A tryptophan on one of the target's strands offers its broad, flat ring to a binder, with leucine and isoleucine side chains nearby. Elsewhere in the site lie a second tryptophan and a mix of polar and charged groups. The target is a cupin type-2 domain-containing protein from Paraburkholderia.

Target sequence: MRKPIHRKLEVTTDHWALISGRSPTDALSFPSERLQVIFNHTSTPWQDAVAHAHRESDEIYIVLEGKMVIAVDSELFHVAANEVLCVPSGTVHQLMRVEVPHRSLVLRSPSVSDKIEEAPSESVTIARSA

Starting design, a 64-residue minibinder: QYIPESDLSPEEKEKLKKEFKEVKEKIKGSDLAFLFDSMAESQLRNIYIRNPGKREFLRAHLGL

A model of the two together, with the target as the first chain:
């Protein structure tokens, strides 16, 4: 029987935590095949290298601090603190940048490995060999 | 206790970047593969470099 978990989100920067998901990382990770929740707290900008979609799972970005700039198909969304973006399964998207300090929750349901990456464009190359 | 990353030399940062290339592939083949479902590689690499506790967790979990 799964039990309730009450925890504080870590305030230390440059951190991730599995709040819930299929493969609990410690006693404070809530085991769930239905809902994956990852908390992020970062002090350095980051981005997705390529666009991707999730075959089955919906994805929700909840921004607590800073901002995420996310391309969904051909449209650019600026998701600031206290804002959310819901991305349906099968929808191509790419996180273009974050503004730091950044804190967010990223939710996916169900908790499955279903990421499909697109090939990078020849004309758009992030410096991967830095 | 969390320990900030603040005192890594450029040489140590480069060593850890190279080390992360192997760690990345181990993550993808493990029960931690879910990290790449919701996190970007550059994000995970930066945390690997800047957070010794998360680095130690990943290495111990992956048998490295």
């Amino acid at each position: 029987m799964r039990k309730p978990i009450h925890r504080k989100l870590e305030v230390t920067t440059d951190h991730w935590a599995l709040i819930s998901g299929r493969s609990p990382t410690d006693a404070l990770s809530f085991p769930s095949e239905r809902l994956q929740v990852i908390f992020n707290h970062t002090s350095t900008p980051w981005q997705d290298a390529v666009a991707h979609a999730h075959r089955e799972s919906d994805e929700i970005y909840i921004v607590l601090e800073g901002k995420m700039v996310i391309a969904v198909d051909s449209e650019l969304f600026h998701v600031a603190a206290n804002e959310v973006l819901c991305v349906p399964s099968g929808t191509v998207h790419q996180l273009m940048r974050v503004e730091v300090p950044h804190r967010s929750l990223v939710l996916r349901s169900p908790s499955v490995s279903d990421k499909i990456e697109e090939a990078p464009s020849e004309s758009v190359t992030i410096a991967r060999s830095a | 206790q969390y320990i900030p990353e603040s005192d890594l030399s450029p040489e140590e940062k480069e060593k850890l970047k190279k080390e992360f290339k192997e760690v990345k592939e181990k993550i993808k083949g493990s029960d931690l593969a879910f990290l790449f479902d919701s996190m970007a590689e550059s994000q995970l690499r930066n945390i690997y470099i800047r957070n010794p506790g998360k680095r130690e967790f990943l290495r111990a979990h992956l048998g490295l």

At the start, the binder's Leu35, Met39, Ile47, Lys54 and Phe57 gather around target Trp16, while its Ala40 and Gln43 rest against target Trp46. Salt bridges join binder Asp37 to target Arg108 and binder Arg50 to target Asp14.

All complexes here are modeled, and all outcomes are predicted rather than measured. Each variant changes the binder and is compared with the working design, the best one so far.

## Variant 1: positions 39, 46 and 50

Met39Tyr, Asn46Arg and Arg50Leu together give a large predicted loss. Met39 normally lies against target Trp16 and Ile38, while Asn46 only grazes the target. Leucine at 50 cannot keep the salt bridge to target Asp14, a plausible cost, but the model finds no reliable placement for this variant. The starting sequence remains the working design.

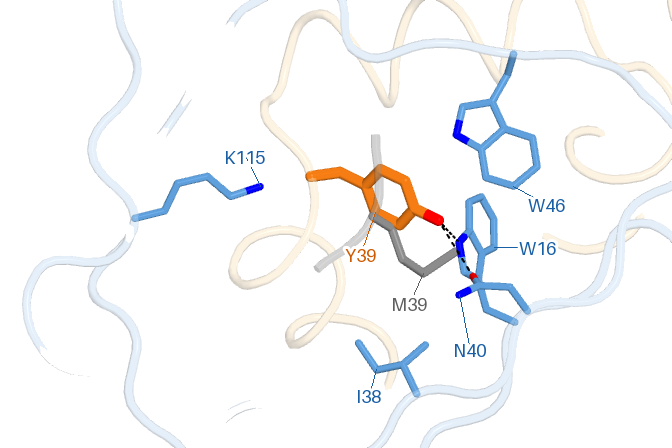
Met39Tyr near target Trp16 and Ile38, with the old side chain in gray, the new one in orange and target residues in blue. Here and below, any dashes link polar atoms that lie close in one sampled model; the text counts only contacts that most of the models share.

## Variant 2: position 37

With Asp37Tyr alone, computed binding goes down sharply. The aspartate pairs with target Arg108 and hydrogen-bonds to target Ser113, while its backbone bonds to target His54. Tyrosine removes the charge and puts a large ring in this polar spot, which may be why no convincing complex emerges. Asp37 stays.

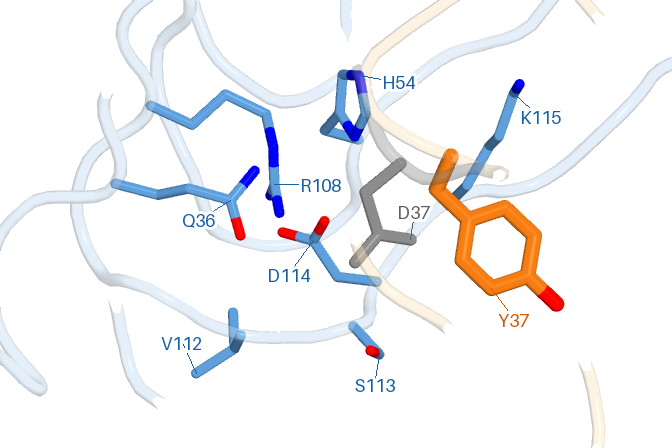
Asp37Tyr laid onto the earlier pose, among target His54, Arg108 and Ser113.

## Variant 3: positions 32 and 36

Leu32Asn with Phe36Tyr makes a far poorer predicted binder, and both are discarded. Leu32 merely brushes target Thr25, and Phe36 bonds to target Lys115 through its backbone, as tyrosine could too. These contacts do not explain why the model can no longer place the binder with confidence.

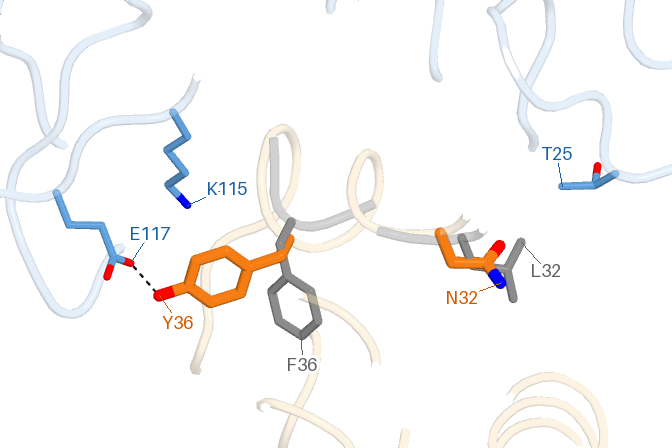
Phe36Tyr and Leu32Asn, with target Thr25, Lys115 and Glu117.

## Variant 4: positions 37 and 54

Combining Asp37Trp and Lys54Val is predicted to be strongly deleterious. Tryptophan cannot form the salt bridge to target Arg108. Valine lacks the reach and amino group of Lys54, which lies along target His15 and Trp16 and bonds to the latter's backbone. Either change could account for the lack of a dependable complex, and neither is kept.

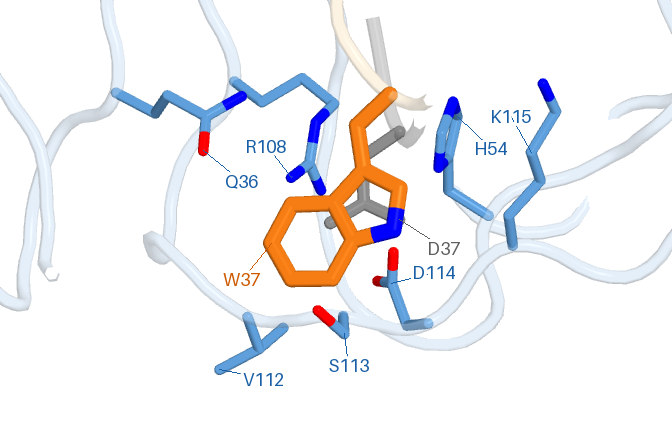
Asp37Trp overlaid on the earlier pose, beside target His54, Arg108 and Ser113.

## Variant 5: position 43

Gln43Leu brings a predicted gain. The glutamine hydrogen-bonds to target Asn40 and leans on target Trp46. Leucine gives up that bond and fits against the target's Asn40, Thr42 and Trp46. Burying an amide means stripping away its water, so a compact nonpolar side chain may be the better bargain beside this ring. Leu43 joins the working design.

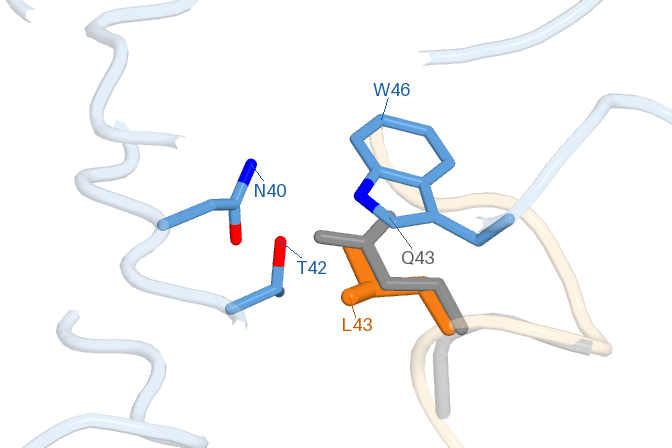
Gln43Leu against target Asn40, Thr42 and Trp46.

## Variant 6: positions 32, 35 and 47

A design with Leu32Lys, Leu35Met and Ile47Pro is much less likely to bind, by the model. Leu32 is peripheral, but Leu35 touches target Trp16 and Ile47 covers target Asp14, His15 and Trp16. Proline is a natural suspect, since it can disrupt the helix carrying position 47, though its effect is not isolated. The binder's placement becomes uncertain, and the changes are dropped.

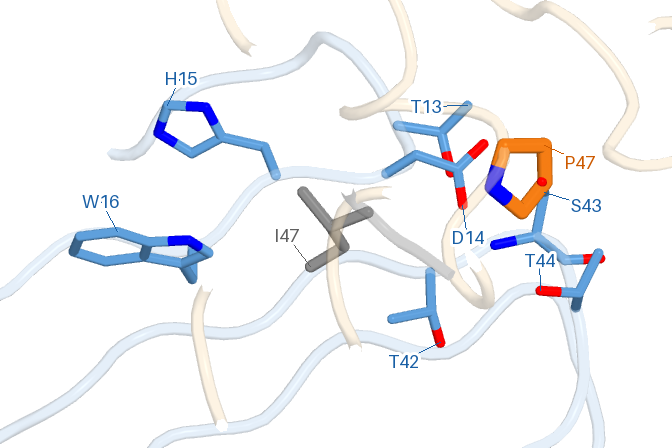
Ile47Pro laid onto the earlier pose, next to target Asp14, His15 and Trp16.

## Variant 7: a ring at position 47

Ile47Tyr makes a poorer predicted binder. Tyrosine retains the contacts with target Asp14, His15 and Trp16 and adds hydrogen bonds to the target's Asn40 and His15 backbone. Binder Phe34 also picks up target Gln36. The extra contacts do not explain the loss, though burying a larger, more polar group may cost more than they return. Ile47 remains.

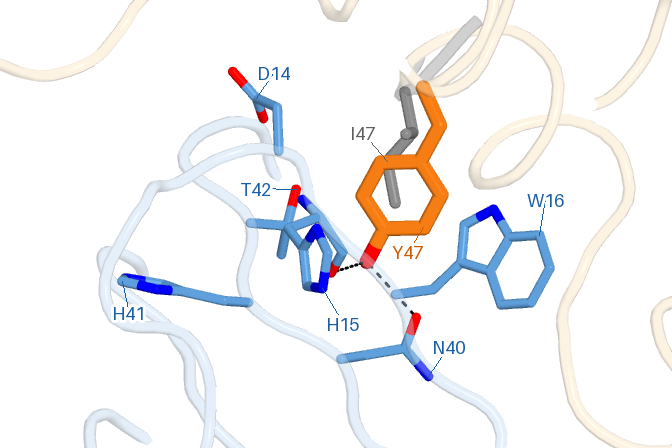
Ile47Tyr with target Asp14, His15, Trp16 and Asn40.

## Variant 8: positions 34 and 46

The pair Phe34Ile and Asn46His is predicted to be about neutral. Position 34 moves from the target's Leu18, Ser23 and Thr25 to its Gln36 and the loop from Ser111 to Ser113. Position 46 trades hydrogen bonds with target Thr44 and Pro45 for one with target Asp14. Binder Asp37 loses its salt bridge, so gains and losses may cancel. The working design is unchanged.

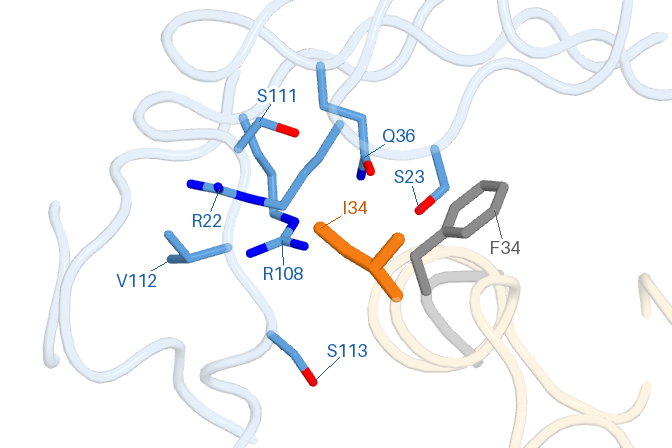
Phe34Ile among target Ser23, Gln36, Ser111, Val112 and Ser113.

## Variant 9: polar groups at 32, 35 and 47

Leu32His, Leu35Asp and Ile47Thr send computed binding far down. Position 32 has little contact to lose, but the other changes put a charge and a small polar group where hydrocarbon meets target Trp16. Poorer cover for that ring could explain why the model settles on no clear arrangement. None is carried forward.

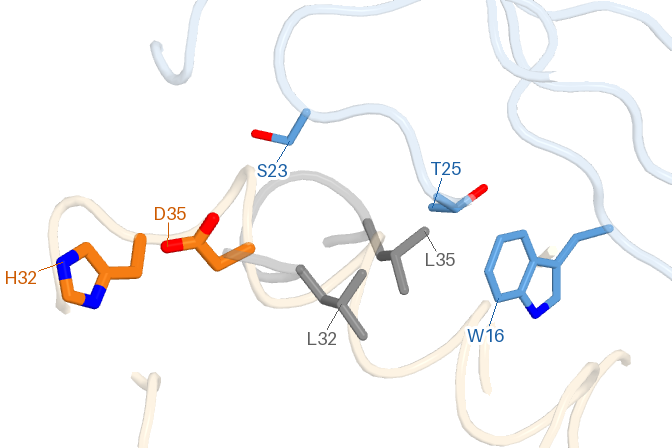
Leu35Asp and Leu32His overlaid on the earlier pose, near target Trp16, Ser23 and Thr25.

## Variant 10: positions 38 and 54

Ser38Arg plus Lys54Leu produces a large predicted loss and is set aside. The small Ser38 hydrogen-bonds to target Gln36 and Arg108, so arginine would bring bulk and positive charge beside another arginine. Leucine at 54 cannot make lysine's bond to the target Trp16 backbone. Both explanations are tentative, as the modeled complex is unreliable.

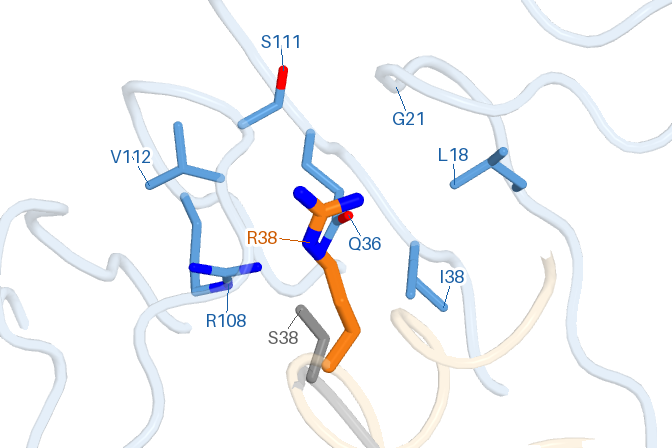
Ser38Arg laid onto the earlier pose, by target Gln36, Ile38 and Arg108.

## Variant 11: a charge at position 47

On its own, Ile47Lys is predicted to be highly deleterious. A flexible, charged chain replaces the branched hydrocarbon lying over target Asp14, His15 and Trp16, and no confident fit is found. Although that aspartate might seem to invite a lysine, snug nonpolar contact appears to matter more here. Isoleucine stays.

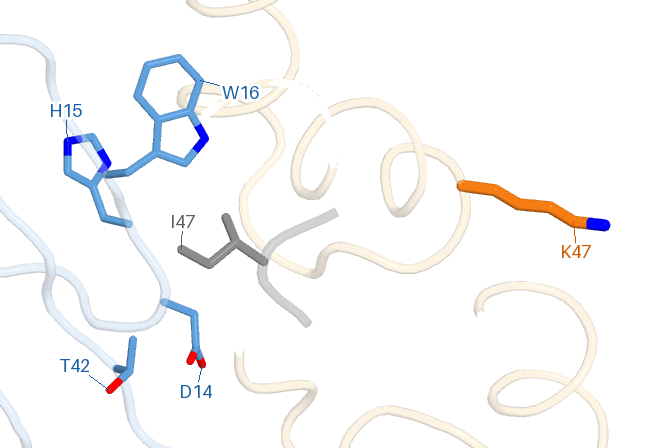
Ile47Lys superimposed on the earlier pose, facing target Asp14, His15 and Trp16.

## Variant 12: positions 31 and 36

With Asp31Glu and Phe36Leu, computed binding goes up. Their own contacts hold steady: position 31 skims target Ser23, and position 36 keeps its backbone bond to target Lys115. Neighboring Asp37, however, exchanges its bond to target Ser113 for bonds to the backbone of target Asp114 and Lys115, despite approaching the like charge of Asp114. The benefit may therefore be indirect. Both changes enter the working design, with their separate effects unknown.

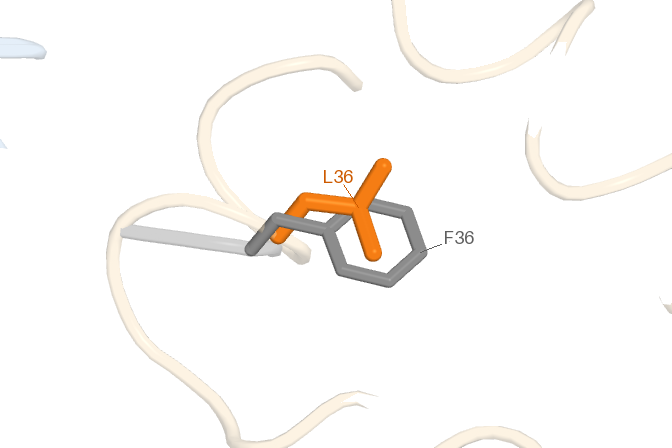
Phe36Leu, with no target residue close enough to be drawn.

## Variant 13: positions 5, 35 and 37

Glu5Leu, Leu35Arg and Asp37Asn yield a much poorer predicted binder. Glu5 has no lasting contact with the target. Arginine adds charge where Leu35 meets target Trp16, and asparagine removes the charge that pairs with target Arg108. Either could contribute to the uncertain placement, and the working design stands.

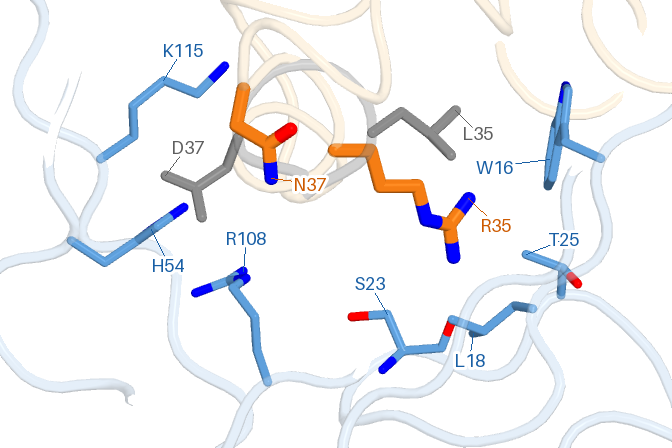
Asp37Asn and Leu35Arg laid onto the earlier pose, with target Trp16, Arg108 and Lys115.

## Variant 14: positions 35 and 43

Leu35Glu and Leu43Phe leave the design far less likely to bind, by the model. Glu35 abandons target Trp16 and hydrogen-bonds to the target's Gln36 and the backbone of its Arg22 and Ser23. Phe43 keeps target Asn40 and Trp46 and also reaches Trp16. Meanwhile binder Phe34 leaves target Leu18 and Ser23, and binder Leu36 loses its bond to target Lys115. The new bonds seem not to repay this rearrangement, and neither change is adopted.

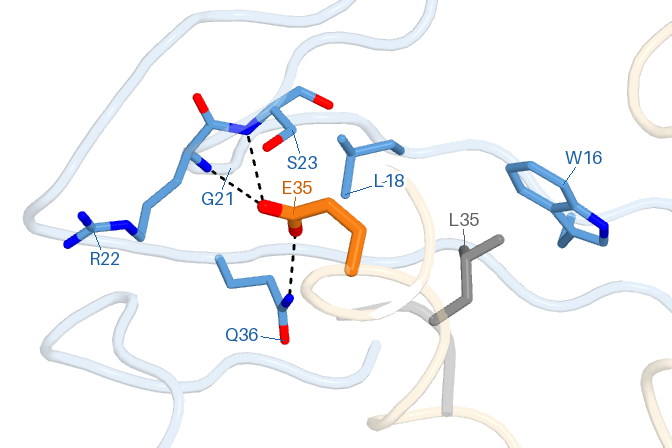
Leu35Glu among target Trp16, Arg22, Ser23 and Gln36.

## Variant 15: positions 40, 43 and 51

Ala40His, Leu43Tyr and Asn51Glu add up to a large predicted loss. Ala40 and Leu43 both sit against target Trp46, where larger rings may crowd each other. Glutamate also lacks the amide that lets Asn51 donate a hydrogen bond to the target Asp14 backbone. No trustworthy complex distinguishes these possibilities, and the variant is dropped.

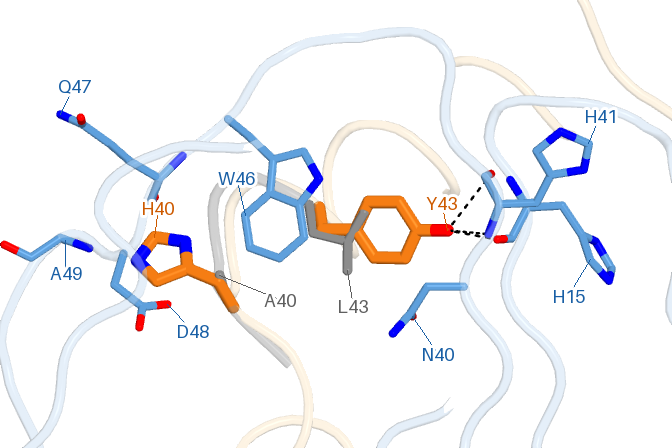
Ala40His and Leu43Tyr around target Asn40, Trp46 and Asp48.

## Variant 16: positions 38, 39 and 41

After Ser38Asp, Met39Phe and Glu41Asp, computed binding goes down steeply. Asp38 keeps a bond to target Gln36 and forms a salt bridge with target Arg108, Phe39 still meets target Trp16 and Ile38, and position 41 has no steady contact. Elsewhere, binder Asp37 returns to target Ser113, losing its bonds to the target's Asp114 and Lys115, and binder Arg50 leaves target Thr44. Adjacent aspartates may compete for one arginine, or the rigid ring may fit less well than methionine. The changes are not kept.

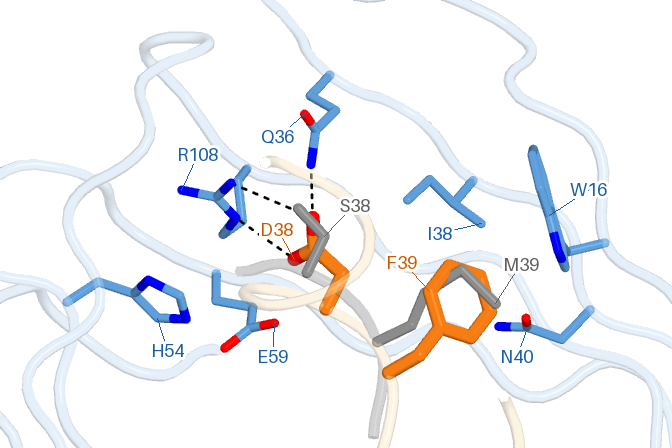
Met39Phe and Ser38Asp with target Trp16, Gln36, Ile38 and Arg108.

## Variant 17: positions 3, 43 and 47

Together, Ile3Gln, Leu43Tyr and Ile47Asn are predicted to be severely deleterious. Each adds polarity at a packing contact: Ile3 with target Thr13, Leu43 with target Asn40 and Trp46, and Ile47 with the target strand bearing Trp16. That may be why the model cannot seat the binder reliably. The working design carries on as before.

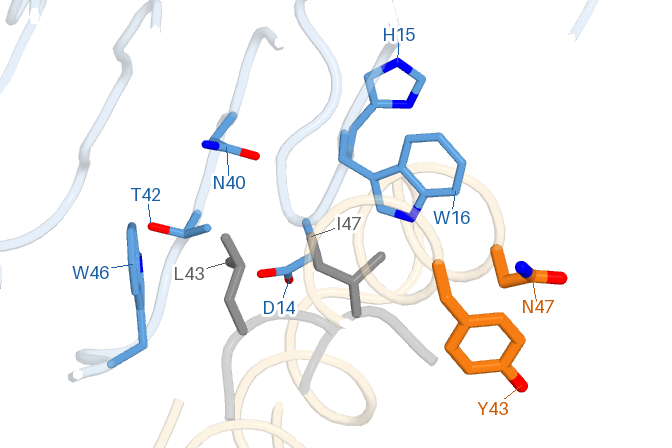
Ile47Asn and Leu43Tyr overlaid on the earlier pose, near target Asp14, Trp16, Asn40 and Trp46.

## Variant 18: positions 2, 4 and 8

Tyr2Asn, Pro4Ala and Leu8Ile make a better predicted binder, and all are kept. These loop positions near the binder's N-terminus have no steady target contact in the working design or the variant, so the contacts do not explain the gain. An effect on the binder's own fold is possible.

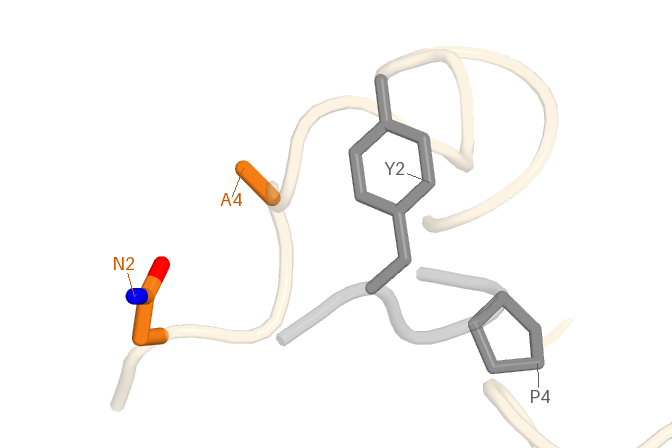
Tyr2Asn and Pro4Ala, with the old binder laid onto the new pose and no target residue near enough to draw.

## The resulting design

Variant 18 is the best overall, carrying Tyr2Asn, Pro4Ala, Leu8Ile, Asp31Glu, Phe36Leu and Gln43Leu. It is a far better predicted binder than the start, though confidence in its modeled interface is moderate.

Final sequence: QNIAESDISPEEKEKLKKEFKEVKEKIKGSELAFLLDSMAESLLRNIYIRNPGKREFLRAHLGL

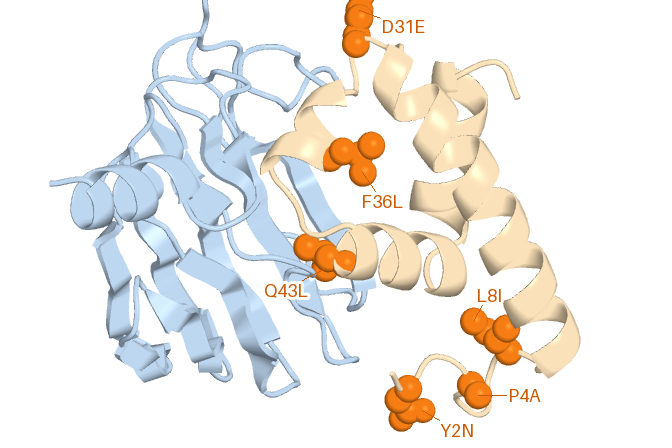
The whole final complex, with the target in pale blue, the binder in pale orange and side chains that differ from the start as orange spheres.

## What this target wants

The predictions favor nonpolar cover for both target tryptophans. The binder's Leu35, Met39, Leu44, Ile47, Lys54 and Phe57 surround Trp16, while its Ala40 and Leu43 meet Trp46. Single changes give the clearest evidence: leucine is preferred to glutamine at 43, and isoleucine to tyrosine or lysine at 47.

Around this core, the favored designs keep matched polar groups. The binder's acidic Asp37 and small Ser38 face target Arg108, its basic Arg50 pairs with target Asp14, and its Asn51 and Lys54 bond to the target's backbone. Of these, only Asp37 is changed alone, and one neutral variant loses its salt bridge, so its size and hydrogen bonding may matter alongside its charge.

The predictions argue against large rings at 37 and against rings or charge at 47. With less certainty, because the changes come in groups, they also discourage charge at 35 or 38, aromatic side chains at 39 or 43, and proline or small polar residues at 47. Extra hydrogen bonds and salt bridges do not guarantee a predicted gain here. The model favors aliphatic side chains against the tryptophans and short polar ones beside the target's arginine.